The target is the HNH/Endo VII superfamily nuclease toxins domain-containing protein from Photorhabdus.

Target sequence: MSWIDPLGLAGCNAQFNSRKAALRAAKKDAGIPMVQQPSHVELVPLTDRNGRNILGENHLPIKTREYTFTRPNRENIVIQDHSPGHIYGPPGTPGNQGPHFNVRPIGDTRNGSVAGTLEHYSF

Starting minibinder sequence: MTYTAAKIREIVERFGRFYILNAKDDLYYVFNGTSVKIFDPKRPPVEIPATVDDIVRLLAAAGITLFD

Predicted structure:
Amino acid sequence: MSWIDPLGLAGCNAQFNSRKAALRAAKKDAGIPMVQQPSHVELVPLTDRNGRNILGENHLPIKTREYTFTRPNRENIVIQDHSPGHIYGPPGTPGNQGPHFNVRPIGDTRNGSVAGTLEHYSF
Amino acid sequence: MTYTAAKIREIVERFGRFYILNAKDDLYYVFNGTSVKIFDPKRPPVEIPATVDDIVRLLAAAGITLFD
């Protein structure tokens, strides 16, 4: 079931005053203690929902940084860090939204959603 | 937040590691309590001995963004 509702609360974005505030909100919504360290950090190519690399203006893959967090008795999550505001695609597209975090389940980092989390934590 | 040596020790004891990164680049550090591993995507990782006090000085000097 694809329940992400662009008009509902589950599909909402939020704007924060800082990277720290956005990250803390993402961790809070996913049930991750503020001081918890990632179990893994990785730099990965940015992909569209079909798994294709998204290319920058120099025709090279755009990179994102991913932070994996464990959760007790729940699927691990990945916070995807677009802190530089990686912009891909034409202006005015969803991929051209400035710096933000996404929260994904580890089992589907492209298309998955994590209950209780927003679509974008922008800053 | 300012991370004290005591706070960093607490984090390492609880989670085994303390990540340090600059949100503006791809370089990051992982401190395990006795050493720091330096991840630069352009080079193989390098691990060097470090104390908690070295980490405090690194944070103060570099303006590095943390996970908290």

All structures and binding outcomes here are computed predictions, with no measured affinities behind them.

Round 1 tries F18W/N22Y in the binder's first strand, where F18 only grazes target Q37 and N22 only grazes target R65. Predicted affinity decreases sharply from the starting design. The variant cannot be placed reliably on the target. The larger rings may crowd the strand, but neither mutation is tested alone.

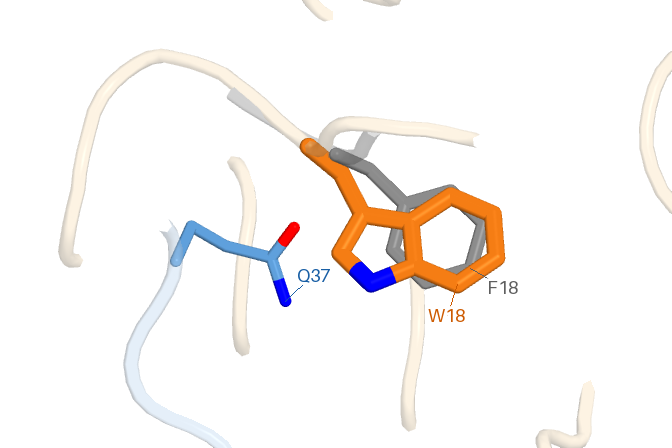
F18W near target Q37, overlaid on the earlier pose, with the old side chain gray, the new one orange and target residues blue. Each close-up shows one of several predicted models, with close polar atoms joined by dashes; the description keeps to bonds found in a majority of the models.

Round 2 makes F15G in the binder's first helix, removing a ring that rests on target V35, Q36 and Q37. The variant is a poorer predicted binder, and its pose is uncertain. Glycine probably leaves this target loop uncovered and may also loosen the helix.

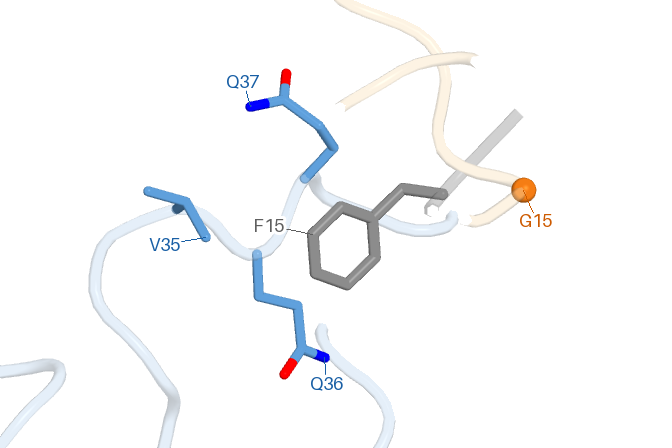
F15G on the earlier pose, beside target V35, Q36 and Q37.

Round 3 alters neighboring binder strands with Y19Q/Y28F. Y19 hydrogen-bonds through its backbone to target Q37 and lies against P38 and V41, while Y28 touches target V41 and hydrogen-bonds to its backbone. The pair is far inferior by the score. No dependable pose emerges, so lost packing and the missing Y28 hydroxyl both remain possible causes.

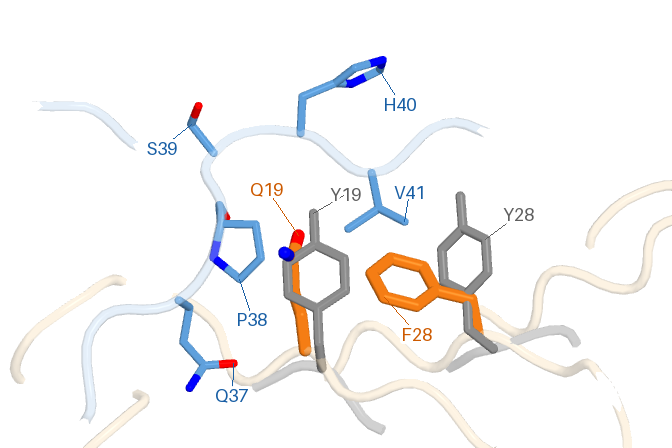
Y19Q/Y28F on the earlier pose, along target Q37 through V41.

In round 4, R17A/F67Y changes two binder loops. R17 leans on target Q37 and hydrogen-bonds to the backbone of P38 and S39, and F67 sits against target P38 and Y67. Predicted affinity decreases greatly, with no trustworthy placement. Alanine may be too short, or the added hydroxyl may fit badly on a largely nonpolar patch.

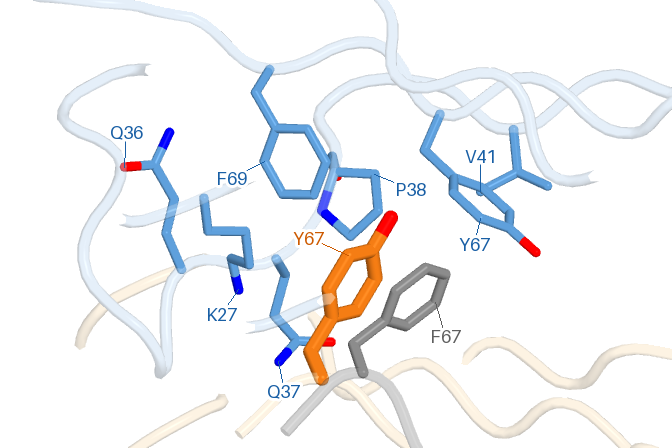
F67Y on the earlier pose, near target K27, P38, Y67 and F69.

Round 5 tests D68L at the binder's C-terminus, where aspartate forms a salt bridge with target R24. This is a much poorer predicted binder. Its pose is unresolved, but leucine cannot form that bridge, which suggests that the basic target helix favors an acidic partner.

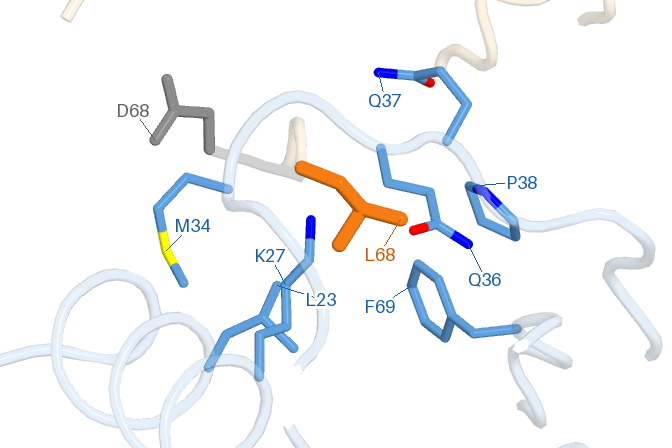
D68L with target residues including L23, K27, M34 and F69.

Round 6, again made from the starting design, is Y19V/A23D. Binder Y19 covers target P38 and V41 and makes a backbone hydrogen bond to Q37, while binder loop residue A23 touches target R19. Predicted affinity increases, and this variant becomes the current lead. V19 keeps the backbone bond and the P38 contact, and D23 forms a salt bridge with target R65. Binder R17 also gains contact with target S39, and binder D68 a backbone hydrogen bond to target R24. Valine's preference for strands and the new charge pair could each contribute.

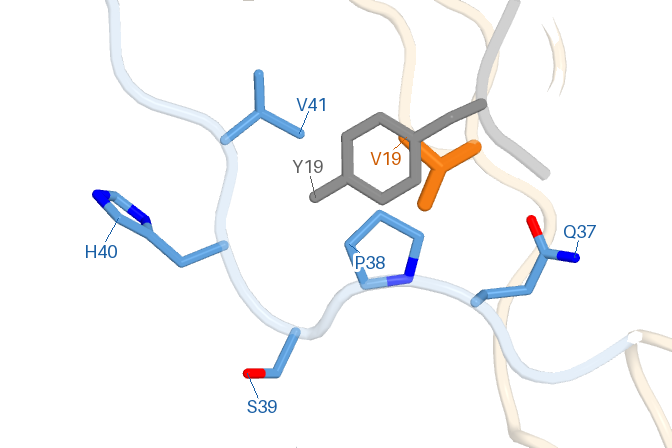
Y19V beside target Q37 through V41.

Round 7 applies D23W to the binder aspartate paired with target R65. The result is inferior to the current lead by the score. Tryptophan merely brushes target R19. Binder F67 picks up target L23 and F69, and binder D68 trades its backbone bond to target R24 for a salt bridge, but these shifts apparently do not repay the lost charge pair.

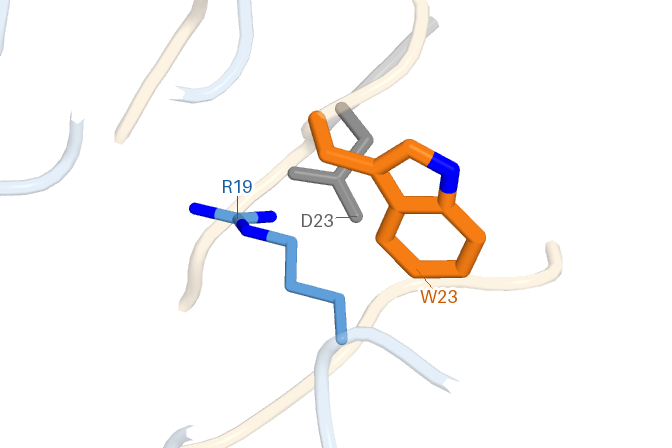
D23W near target R19, with the old binder overlaid on the new pose.

Round 8 introduces R17T where the binder's arginine lies across target Q37 and S39 and hydrogen-bonds to the S39 backbone. Predicted affinity decreases. Threonine makes only glancing contact with target Q37 and P38, so it probably lacks the reach this position needs.

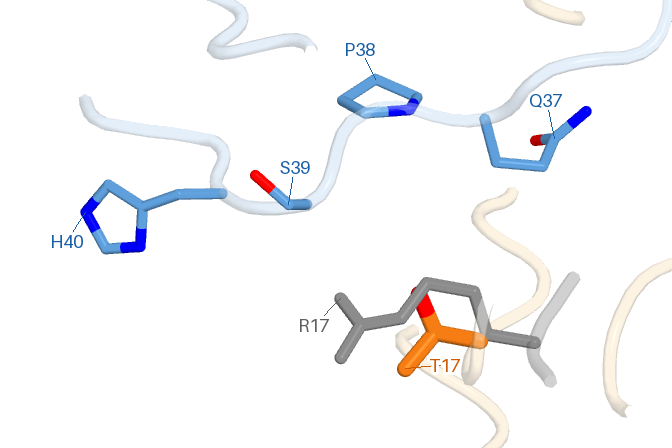
R17T beside target Q37, P38, S39 and H40.

Round 9 combines F18S/D68Q. Binder F18 scarcely meets target Q37, and binder D68 has a backbone hydrogen bond to target R24. The combination is a poorer predicted binder. S18 stays marginal, and Q68 only skims target K20, R24, K27, M34 and V35. Binder L21 loses target R65, while binder D23 gains a salt bridge to target R19. Binder F67 exchanges its backbone bond to target K27 for packing against L23 and K27. Loss of the acidic side chain would fit round 5, though F18S may share the blame.

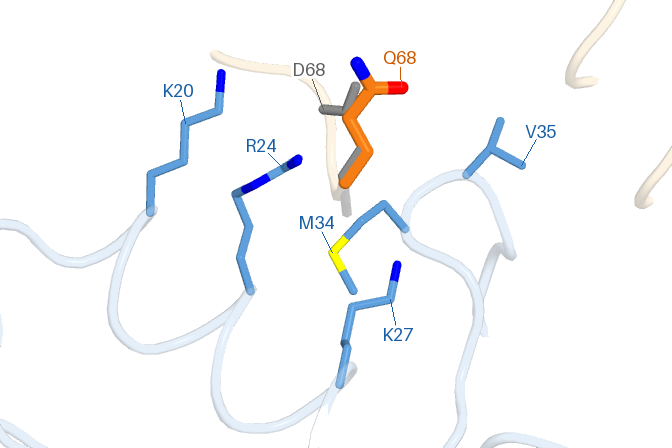
D68Q among target K20, R24, K27, M34 and V35.

Round 10 makes F15Q, replacing the binder ring that now rests on target V35 and Q36. The variant is superior by the score and becomes the current lead. Glutamine hydrogen-bonds to the backbone of target V35 and Q37 while lying against Q36 and Q37. Binder I11 also reaches target V35, and binder D68 forms a salt bridge with target K20. An amide can both donate and accept hydrogen bonds, which likely suits this loop's backbone better than a ring does.

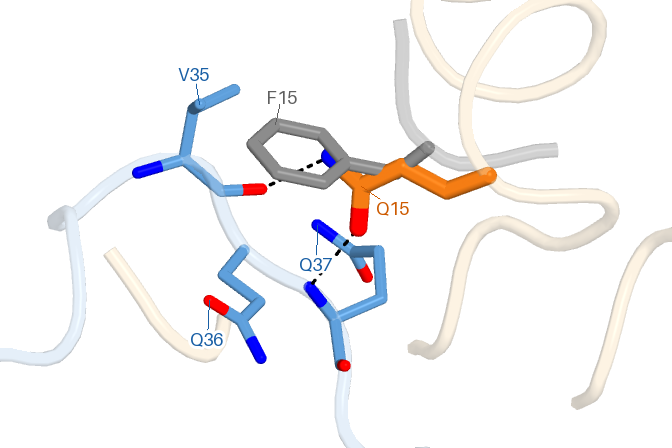
F15Q beside target V35, Q36 and Q37.

Round 11 tries Q15R/L21W, changing the binder glutamine bonded to target V35 and Q37 and the first-strand leucine that touches target R65. Predicted affinity decreases steeply, and the complex has no reliable pose. Arginine may fail to reproduce the amide's bonds, or tryptophan may be too bulky, but the effects cannot be separated.

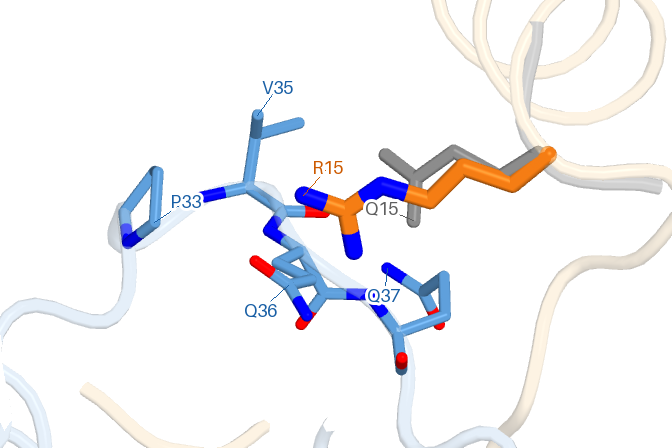
Q15R on the earlier pose, near target P33, V35, Q36 and Q37.

Round 12 repeats R17T, now with Q15 present. Binder R17 still contacts target Q37 and S39 and bonds to the S39 backbone. The variant is far inferior by the score. The binder adopts a different pose, in which T17 has no consistent target partner. A short side chain here seems unable to hold this edge of the interface.

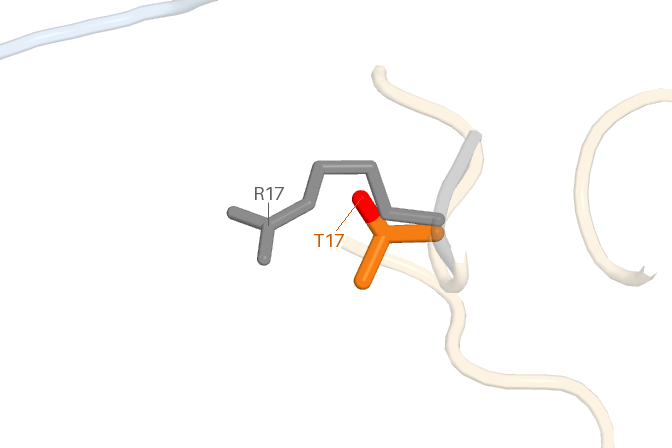
R17T with the old binder overlaid on the new pose and no target residue near enough to draw.

Round 13 tests Q15L, exchanging the binder amide that bonds to the backbone of target V35 and Q37 for a nonpolar group of similar size. It gives a much poorer predicted binder with no settled pose. Together with the phenylalanine and glycine results, this suggests that hydrogen bonding matters here beyond simply filling space.

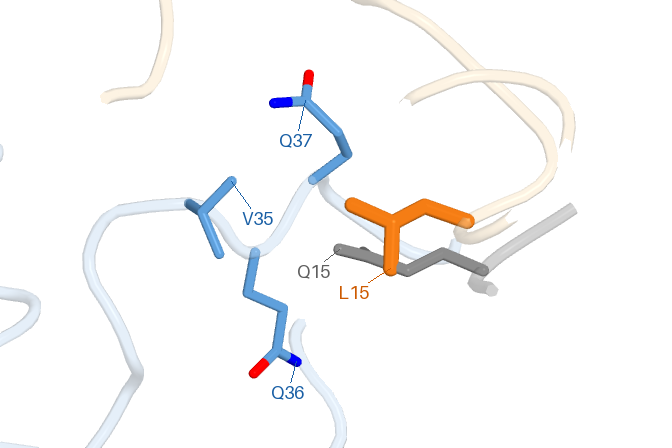
Q15L beside target V35, Q36 and Q37.

Round 14 places Y28T in the binder's second strand, where tyrosine now lies against target V41 and R65. Predicted affinity increases greatly, making this the current lead. Threonine hydrogen-bonds to target R65 and Y67 and also nestles against Y67. Binder V19 gains target V41, binder L21 gains target R19, and binder D26 adds a backbone bond to target R65, although binder I11 leaves target V35. The smaller, strand-favoring residue plausibly lets the sheet sit closer while still offering a hydroxyl.

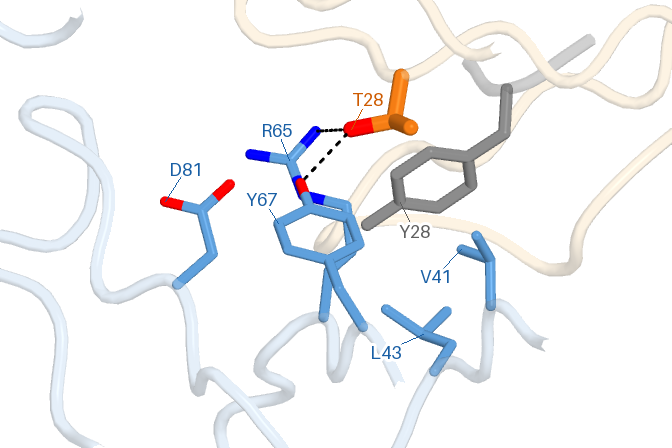
Y28T among target V41, L43, R65, Y67 and D81.

Round 15 changes the binder's tail with T65Y/D68I. T65 touches target K20, while D68 has a salt bridge to K20 and a backbone bond to target R24. By the score, the variant is inferior. Y65 hardly reaches K20, and I68 sits loosely by target R24, M34 and V35. Binder D26 gains a salt bridge with target R19, but binder V19 loses target V41. Removing the acid is again a likely cost, with the share of T65Y unknown.

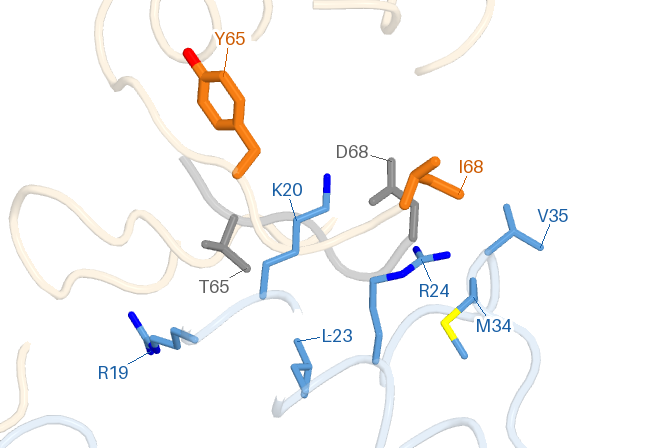
T65Y/D68I near target residues including K20, R24, M34 and V35.

Round 16 tries R17L. In the current lead, this arginine hydrogen-bonds to the backbone of target P38 and rests on S39. Predicted affinity is essentially unchanged, and R17 is kept. Leucine preserves the S39 contact without the hydrogen bond. Set beside the threonine results, this suggests that reach and packing matter more than charge, although those rounds used earlier leads.

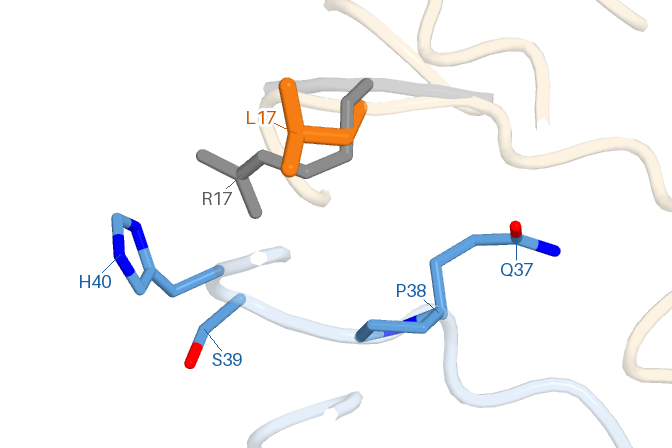
R17L beside target Q37, P38, S39 and H40.

Round 17 makes I11V in the binder's first helix, where isoleucine meets target Q37. The two designs are about level by the score, and I11 stays. Valine keeps the contact, so the extra carbon appears to add little.

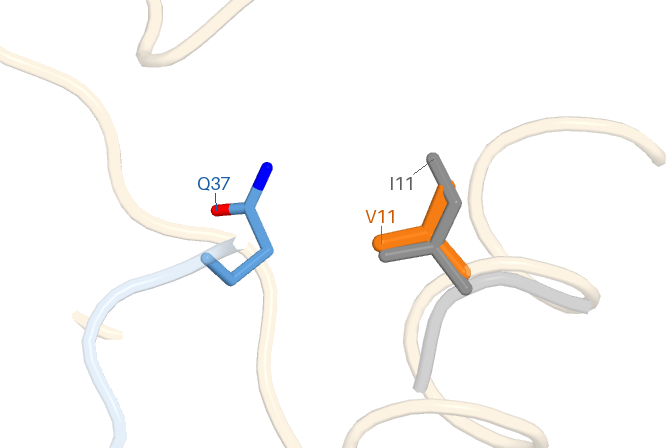
I11V beside target Q37.

Round 18 applies D23E to the binder aspartate, which now forms a salt bridge with target R19. The variant is a far poorer predicted binder and cannot be positioned with confidence. Since the charge is conserved, side-chain length or loop geometry may matter, but the contacts do not explain so large a drop.

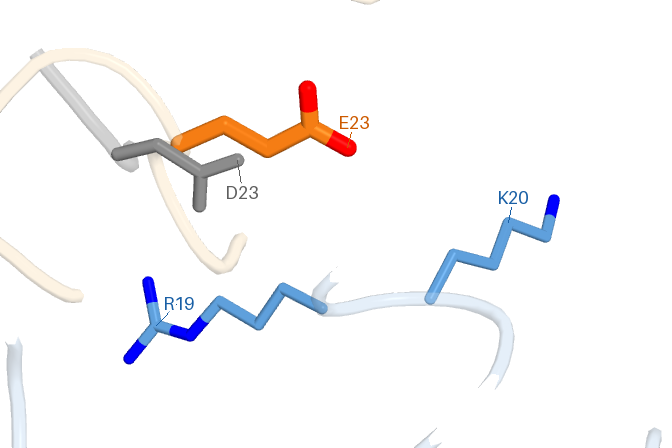
D23E on the earlier pose, near target R19 and K20.

The best design overall is the lead from round 14, carrying F15Q/Y19V/A23D/Y28T. It is a far better predicted binder than the start, and its interface is modelled with confidence.

Final sequence: MTYTAAKIREIVERQGRFVILNDKDDLTYVFNGTSVKIFDPKRPPVEIPATVDDIVRLLAAAGITLFD

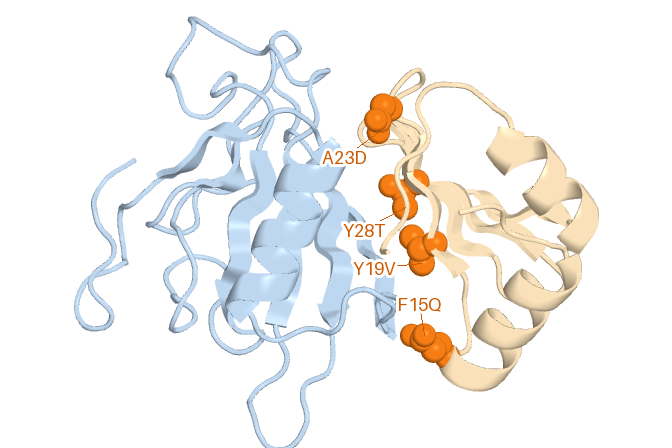
The final complex, with the target pale blue, the binder pale orange and side chains that differ from the start as orange spheres.

The predictions favor a binder that combines hydrogen bonds with compact packing along target V35 to V41. Glutamine is the preferred residue tried at binder position 15, where it bonds to the target backbone. Binder position 17 appears to need enough reach to touch target S39, which arginine and leucine both provide, and position 11 accepts isoleucine or valine. Binder V19 covers target P38 and V41, though its benefit is never separated from that of D23. The largest predicted gain comes from threonine at binder position 28, a small polar side chain facing target R65 and Y67.

Opposite the target's basic residues, the predictions favor aspartates: binder D23 by target R19, and binder D68 by target K20 and R24. The final model also pairs binder D26 with target R65, sets binder F39 against target V41, E42 and R65, and seats binder F67 on target L23, P38, Y67 and F69, although no round isolates these residues.

On the binder, the predictions argue against glycine or leucine at 15, threonine at 17, tryptophan or even glutamate at 23, and giving up the acid at 68. Larger aromatics at 18, 21, 22, 65 and 67 appear only in double mutants with lower predicted affinity, so the case against each is less certain.